# Side-chain replacements in a nanobody against a bacterial DUF433 protein

The target, a bacterial DUF433 domain-containing protein: MLAQLDRITVNPNVCLGQPTIRGMRITVGFVLKLLASNLSVQEVLAAYPELEDEDIRQALNYAAWTVSDKIVSIPSA

The starting binder, a nanobody (VHH) of 123 residues: QLQLVETGGGLVKPGGSLRLSCVVSGFTVNFLAMAWVRQAPGKELEWVSTIRSIIDYSYYEDSVRGRFTISTDNAKNTLYLQMSSLKPEDTAVYYCARDNLSPDPNPDSFGPWGQGTQVTVSS

The predicted pose of the binder on its target:
């Protein structure tokens, strides 16, 4: 089920158009690499107190969307 | 808590080289976006460089690109700024700081800060 991803932003002038968190220069990919480096969600939030728990949840949902069968079907504009 | 201590400043002649160090405590340096910011006498804070080690990405203010190199050493939990081809206009107090990666960098985009280290480039 695709959730509302209102915290995921795409702006060609920010981070080369990569998906970012609420217009910050923090990309979805950056969050994922922190988690993959064995940081807990709480450790990510401690390192980046500008982030919120929902930001992490939406970043993971966005990534799951992009790699699943539902996410492989590109939404029409 | 995140604590930052800068060292390595000093007096150097134009064209010289200097390496600044910033020992990081409280977090693994490679998980932070780390920056060098400087303040020349009577001037506002000026961002110099940021490194995001986890994604192997660093970037520089135009006037220092090609002369300064930002790096980290995870084993020592230390941030470095290797400065070469130094010019009198590089004279400043240099601070290391966490970069919060806000859309429009300003003084509130950085923190916490170290205490700073003085670099003086003079004949």
């Amino acid at each position: 089920m695709l959730a509302q991803l209102d915290r995921i932003t795409v702006n060609p002038n920010v981070c080369l158009g990569q998906p970012t968190i609420r217009g910050m220069r923090i990309t979805v990919g950056f969050v994922l690499k922190l988690l993959a480096s064995n940081l807990s969600v709480q450790e990510v939030l401690a390192a980046y107190p500008e982030l919120e728990d929902e930001d992490i949840r939406q970043a993971l949902n966005y990534a799951a969307w992009t790699v699943s069968d539902k996410i492989v079907s590109i939404p029409s504009a | 808590q995140l604590q930052l201590v800068e060292t390595g400043g000093g007096l150097v002649k134009p064209g010289g080289s200097l390496r600044l160090s910033c020992v990081v405590s409280g977090f693994t340096v490679n998980f932070l976006a780390m920056a060098w910011v400087r303040q020349a006498p009577g001037k506002e804070l000026e961002w110099v460089s940021t490194i995001r080690s986890i994604i192997d990405y660093s970037y520089y203010e135009d006037s220092v690109r090609g002369r300064f190199t930002i790096s980290t050493d995870n084993a020592k939990n230390t941030l470095y700024l290797q400065m070469s081809s130094l010019k009198p206009e590089d004279t400043a107090v240099y601070y290391c700081a966490r970069d919060n990666l806000s859309p429009d960098p300003n003084p509130d985009s950085f923190g916490p800060w170290g205490q700073g280290t003085q670099v003086t480039v003079s004949s």

The site on the target combines loops and helices. One loop runs from G23 to T27 and includes the positively charged R25, while another holds Y48, P49 and the negatively charged E50. The helices contribute F30, K33, L34, S37, A46 and A47, and L39 lies in a connecting loop.

Every structure and effect described here is predicted, and none has been measured. Numbering is sequential along each chain rather than by an antibody scheme, and CDR1, CDR2 and CDR3 are the binder's recognition loops. Each mutant is made from, and compared with, the best design so far, called the parent. The first parent is the starting nanobody, which cannot be placed reliably on the target.

## P103→A and S109→L

The prediction for P103→A with S109→L, both in CDR3, is that binding goes up. The binder now takes a defined position, with A103 grazing target G23 and M24 and L109 making no lasting contact. Removing proline may free the loop to fit the site, but there is no earlier pose to compare, and either replacement could be responsible. This mutant becomes the parent.

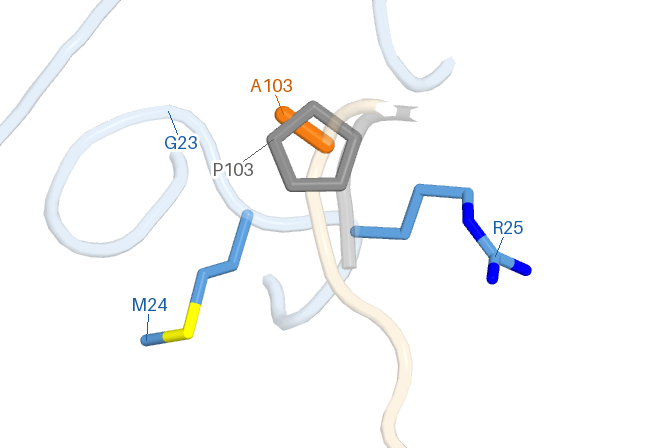
P103→A, with the old side chain in gray, the new one in orange, and target G23, M24 and R25 in blue. Throughout, dashed lines are the polar contacts of just the one model drawn; the text follows the consensus of the predictions, so the two can differ.

## R52→M and N100→S

In brief, predicted binding with R52→M and N100→S is far better. In CDR2, R52 lies against target F30 and hydrogen-bonds to the backbone of target R25, whereas M52 keeps only the packing. In CDR3, N100 rests on target E50, while the smaller serine just brushes target I26, Y48 and E50.

Elsewhere, binder Y59 gains packing on target R25 and binder L101 on target Y48, as CDR1 gives up contacts with target A46 and Y48. The gain may come from this reseating, though it cannot be assigned to one replacement. Both are carried into the new parent.

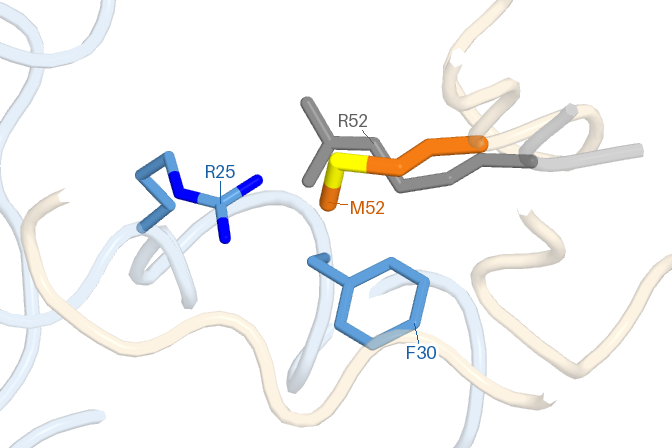
R52→M beside target R25 and F30.

## M52→Q and A103→K

M52→Q with A103→K: no change in predicted binding. Glutamine only skims target R25 and F30, and binder I54 loses its contact with target L34. Lysine engages more than alanine does, reaching target V14 and forming a backbone hydrogen bond to target R25. Losses in CDR2 may offset gains in CDR3. The parent is retained.

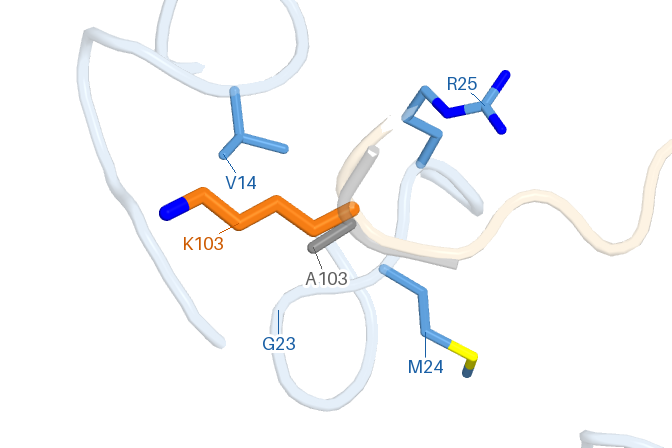
A103→K beside target V14, G23, M24 and R25.

## R98→Y and D99→G

R98→Y with D99→G leaves the nanobody a far weaker predicted binder. In the parent's CDR3, R98 lies against target Y48 and forms a salt bridge with target E50. Its neighbor D99 pairs with target R25 and makes a backbone hydrogen bond to target Y48. The mutant has no reliable pose, plausibly because both complementary charges are gone, and it is set aside.

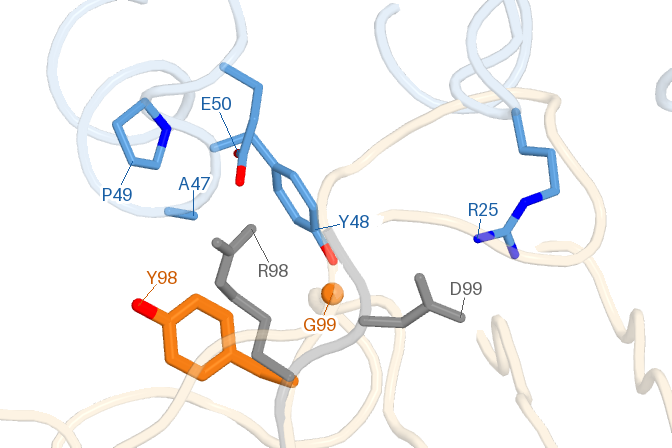
R98→Y and D99→G laid onto the parent's pose, with target R25, Y48 and E50.

## Y59→F and D104→N

Compared with the parent, the mutant carrying Y59→F and D104→N shows essentially unchanged predicted affinity. Without its hydroxyl, CDR2 residue 59 loses both its hydrogen bond and its packing with target R25. Binder residue 104 only grazes that arginine in either form. New contacts from binder Y57 to target Q18 and from binder S100 to target E50 may compensate. The parent stays.

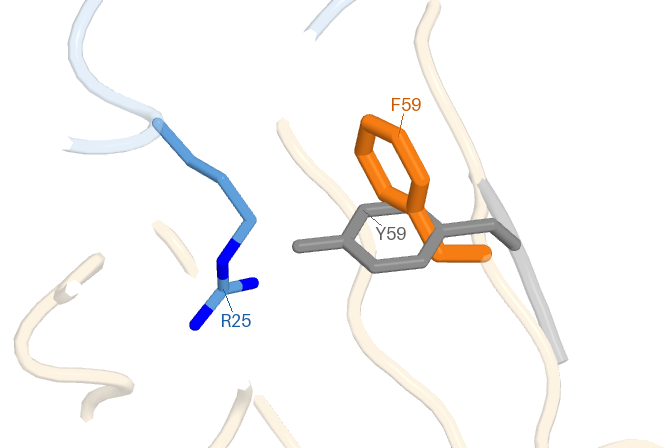
Y59→F beside target R25.

## I55→L and L101→S

For I55→L with L101→S, predicted binding is sharply down. In the parent, I55 of CDR2 rests on target F30 and K33. L101 of CDR3 nestles among target R25, I26, F30 and Y48, and shares a main-chain hydrogen bond with that arginine. The mutant cannot be placed with confidence and is dropped. Serine is probably too small and polar for this largely nonpolar niche, although I55→L may contribute.

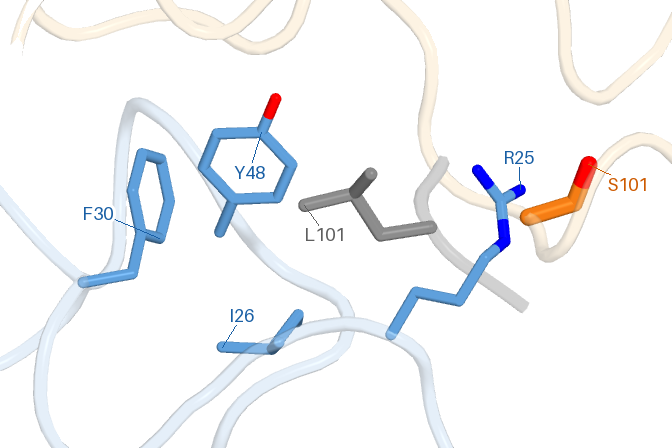
L101→S laid onto the parent's pose, with target R25, I26, F30 and Y48.

## L101→V and D104→E

The computed verdict on L101→V with D104→E is much worse. Valine keeps the main-chain bond and the packing on target R25 and I26, but no longer reaches the rings of target F30 and Y48. Binder residue 104 still only skims target R25.

Binder I55 also slips off target K33, and new contacts from binder F27, F31 and I54 do not make up the difference. The shorter reach of valine is the likeliest cause. Neither replacement is kept.

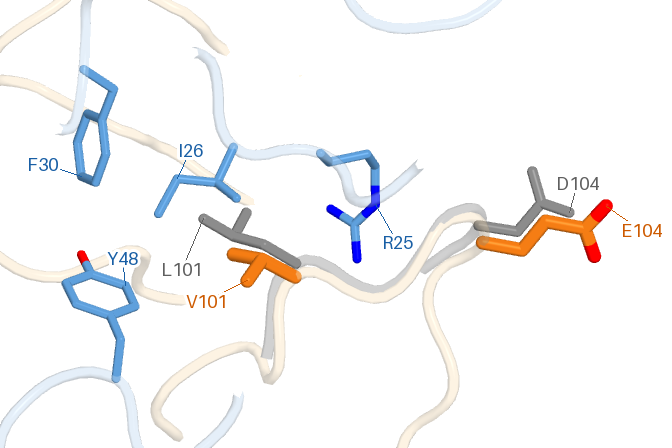
L101→V and D104→E with target R25, I26, F30 and Y48.

## A33→P and P105→Q

A33→P with P105→Q: a far worse binder by prediction. In the parent, A33 of CDR1 makes a backbone hydrogen bond to target Y48, and P105 of CDR3 leans on target R25. Proline lacks an amide hydrogen and restricts the backbone, so adding one could break that bond, while removing the other could loosen CDR3. The mutant finds no dependable pose, and the parent stands.

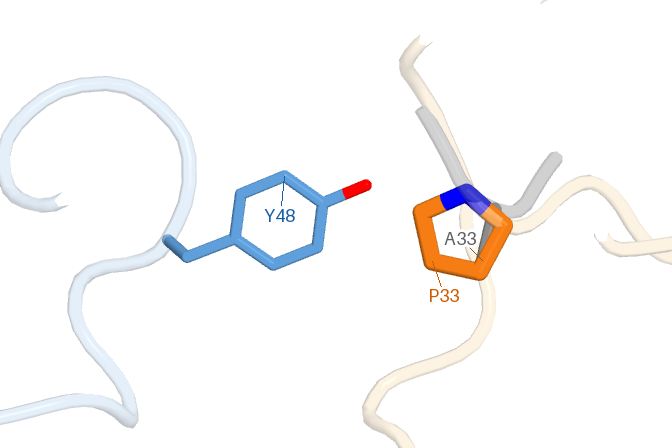
A33→P beside target Y48.

## A33→Y and S100→V

A33→Y with S100→V is expected to leave the binder much weaker. Both original residues are small and sit by target Y48: A33 bonds to it through the backbone, and S100 lightly touches it along with target I26 and E50. No reliable pose remains. Crowding by the larger side chains is a reasonable inference, and the pair is discarded.

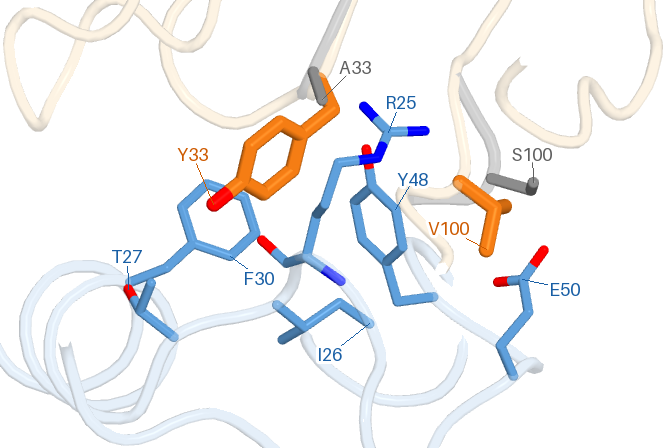
A33→Y and S100→V laid onto the parent's pose, with target I26, F30, Y48 and E50.

## I54→D and I55→E

Relative to the parent, the mutant with I54→D and I55→E shows a loss of predicted affinity. The two CDR2 isoleucines together cover target F30, K33 and L34. D54 makes no lasting contact, E55 trades packing for a salt bridge with target K33, and binder Y59 lets go of target R25. An exposed ion pair apparently cannot repay the lost nonpolar contact with the helix. The parent is kept.

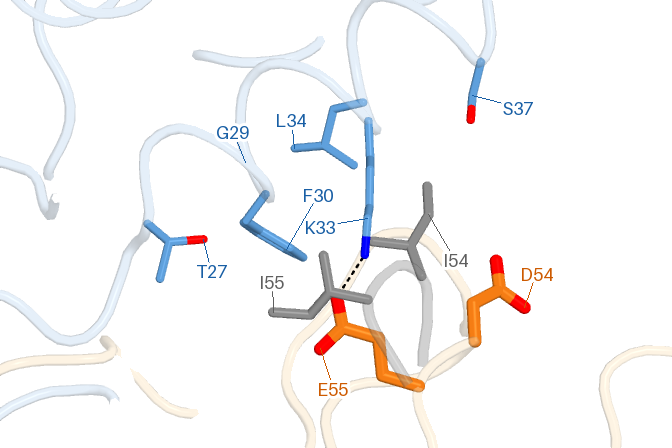
I54→D and I55→E beside target F30, K33 and L34.

## L101→E and S102→Y

The forecast for L101→E with S102→Y is that binding falls steeply. In the parent, both CDR3 residues hold target R25 through backbone hydrogen bonds, and leucine fills the space beside target I26, F30 and Y48. The mutant has no well-defined placement and is not kept. Burying a carboxylate there would probably be costly, and the bulky tyrosine may add strain.

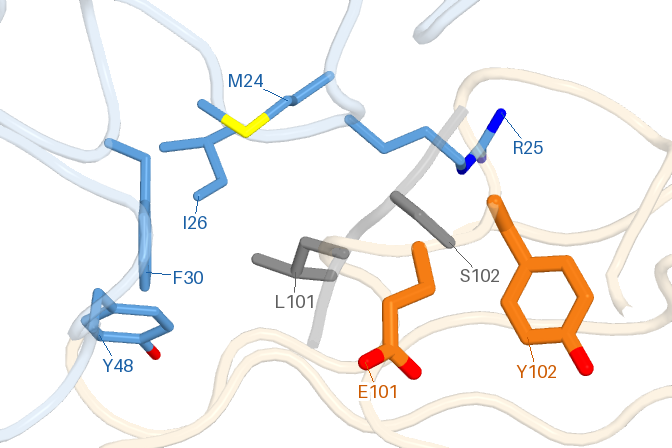
L101→E and S102→Y with target R25, I26, F30 and Y48.

## A103→Y and D104→N

In a word, the predicted effect of A103→Y with D104→N is neutral. Where alanine only brushes the target loop, tyrosine reaches target V14 and makes a backbone hydrogen bond to target R25, as lysine does. Binder residue 104 stays peripheral, and binder F27 gains contact with target A46. The added contacts bring no evident benefit, which suggests a tolerant edge of the interface. The parent is unchanged.

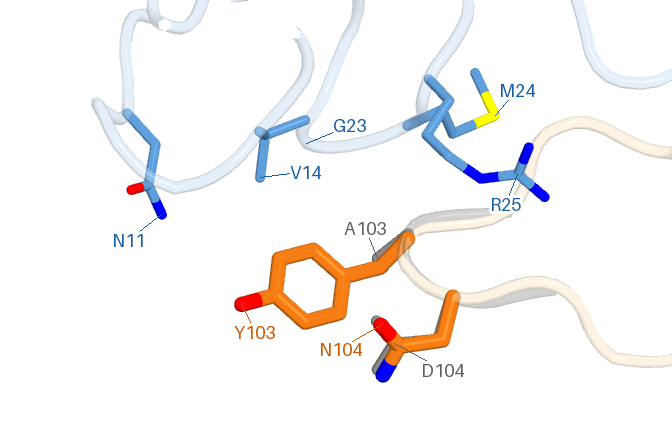
A103→Y and D104→N beside target N11, V14, G23, M24 and R25.

## R98→F and A103→Q

R98→F with A103→Q: a much poorer predicted binder, with no trustworthy pose. Phenylalanine might still lie against target Y48, but it cannot replace arginine's salt bridge to target E50. Because binder A103 only skims target G23 to R25 and gives way to large residues in neutral mutants, suspicion falls mainly on R98→F. The parent remains.

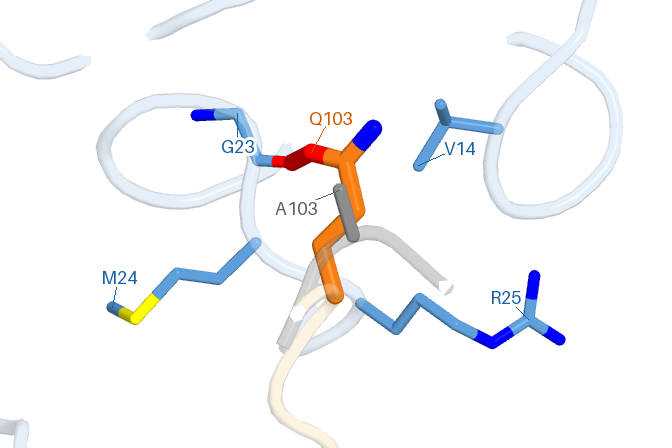
A103→Q beside target V14, G23, M24 and R25.

## F31→V and D99→W

F31→V with D99→W leaves the nanobody far weaker in modelled binding. In the parent, F31 of CDR1 spans target L34, S37 and L39, and D99 links target R25 and Y48. Valine offers less reach, while tryptophan puts a large neutral ring in place of a charge partner. Either could explain why the mutant cannot be positioned reliably. It is set aside.

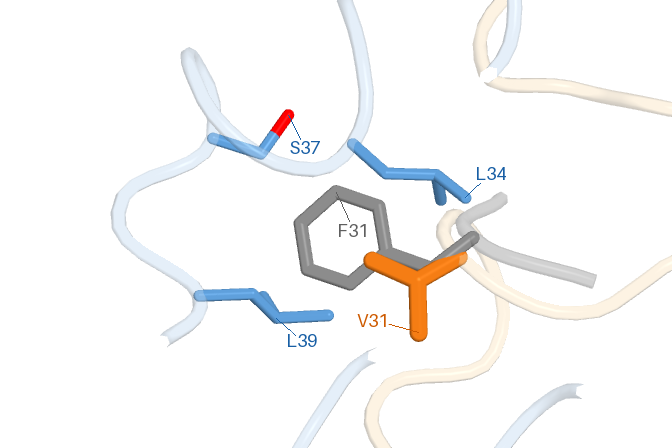
F31→V beside target L34, S37 and L39.

## M52→L and R98→V

Against the parent, the mutant bearing M52→L and R98→V shows a large loss of predicted affinity. Leucine rests on target F30 as methionine does. Valine, however, makes no steady contact, so arginine's packing on target Y48 and its salt bridge with target E50 both vanish. The contacts point to binder position 98 as the probable cause, and the parent is retained.

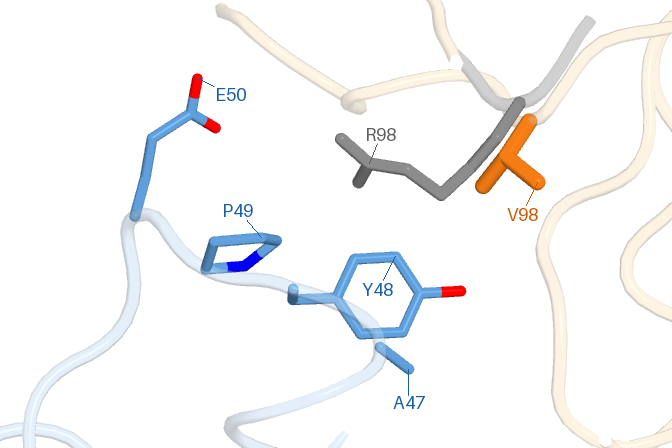
R98→V beside target A47, Y48, P49 and E50.

## Y59→A and R98→K

The call for Y59→A with R98→K is that predicted binding is down. Alanine gives up tyrosine's contacts with target R25. Lysine lies against target A47 and Y48 and hydrogen-bonds to the backbone of the former, but it forms no salt bridge with target E50. Positive charge alone seems an incomplete substitute for arginine's longer reach and flat guanidinium group, although Y59→A may share the cost. The parent stays.

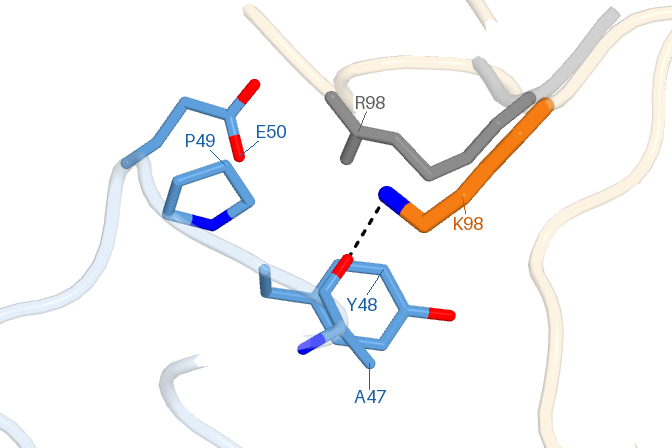
R98→K beside target A47, Y48, P49 and E50.

## T28→S and S102→G

Summed up in a word, the prediction for T28→S with S102→G is worse. CDR1 residue 28 has no lasting target contact in either form, and G102 keeps serine's backbone hydrogen bond to target R25. The contacts do not explain the loss, though glycine may make CDR3 more flexible and costlier to order. Neither replacement is carried forward.

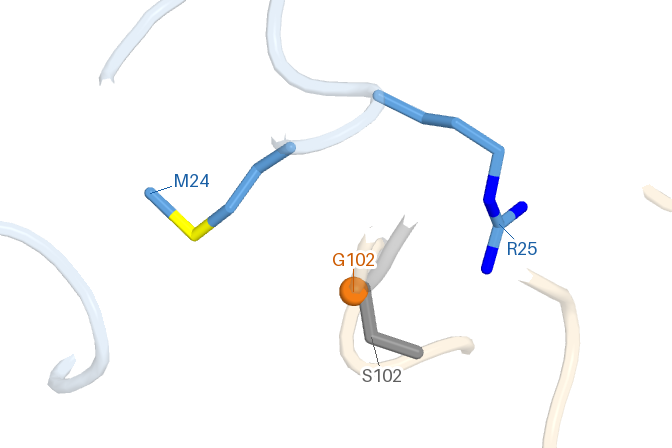
S102→G beside target M24 and R25.

## I54→E and L101→I

I54→E with L101→I: a far worse binder as computed. Glutamate keeps contact with target F30 and K33 and forms a salt bridge with the latter, but loses target L34. Isoleucine at 101 keeps the main-chain bond to target R25 and most of leucine's packing, yet exchanges target F30 for target M24 and E50.

Binder F31 and Y57 gain contacts with target Y48 and L16, respectively, without rescuing the design. The shape and chemistry of the packing appear to matter more than its extent. The parent stands.

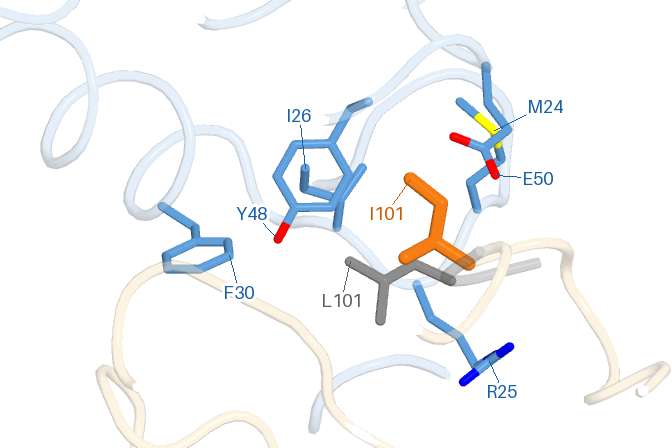
L101→I among target M24, R25, I26, F30, Y48 and E50.

## F31→N and S53→A

F31→N with S53→A leaves the nanobody a stronger predicted binder. Asparagine keeps CDR1 against target L34 and L39 while releasing target S37, and CDR2 residue 53 has no steady contact before or after. Binder F27 gains packing on target A46, and binder Y59 loses its packing on target R25.

These shifts do not clearly explain the gain. A smaller residue 31 may let CDR1 settle, or alanine may favor the bound shape of CDR2. Both replacements are kept.

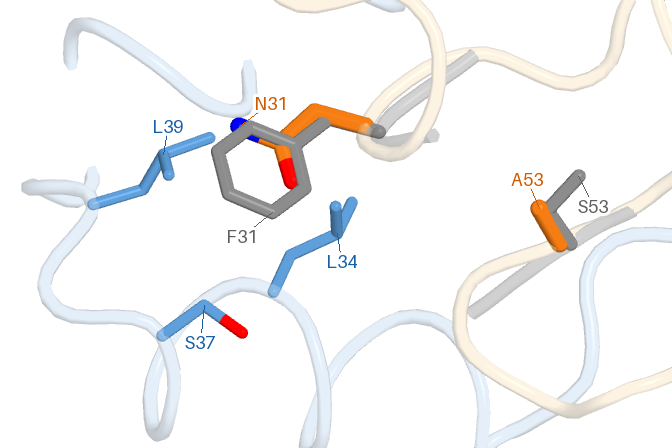
F31→N and S53→A with target L34, S37 and L39.

## The resulting design

The best design overall carries F31→N, R52→M, S53→A, N100→S, P103→A and S109→L. It is predicted to bind far better than the starting nanobody, and its interface is modelled with moderate confidence.

Its sequence: QLQLVETGGGLVKPGGSLRLSCVVSGFTVNNLAMAWVRQAPGKELEWVSTIMAIIDYSYYEDSVRGRFTISTDNAKNTLYLQMSSLKPEDTAVYYCARDSLSADPNPDLFGPWGQGTQVTVSS

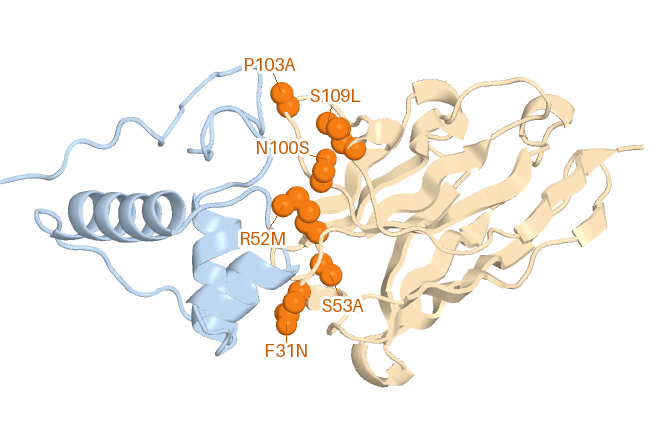
The whole final complex, with the target in pale blue, the binder in pale orange and the side chains that differ from the start as orange spheres.

## What this target wants from a binder

The predictions favor a CDR3 that matches both of the site's loop charges, with binder R98 facing target E50 and binder D99 facing target R25. They also favor leucine at binder position 101, where it reaches target I26, F30 and Y48 together. Backbone hydrogen bonds run from binder residues 101 to 103 to target R25, with binder P105 packed alongside.

Around this core, the favored CDR2 is nonpolar, with M52, I54 and I55 covering the target helix at F30, K33 and L34. In CDR1, F27 and L32 lie on target A47, N31 meets target L34 and L39, and a small A33 bonds through the backbone to target Y48. The side chain at binder position 103 appears comparatively free to vary.

Because the replacements come in pairs, preferences at single positions remain inferences. With that caution, the predictions argue against replacing binder R98, D99 or L101, even with close relatives such as lysine at 98 or isoleucine at 101. They also disfavor acidic residues at binder positions 54 and 55, proline or tyrosine at 33, and possibly glycine at 102.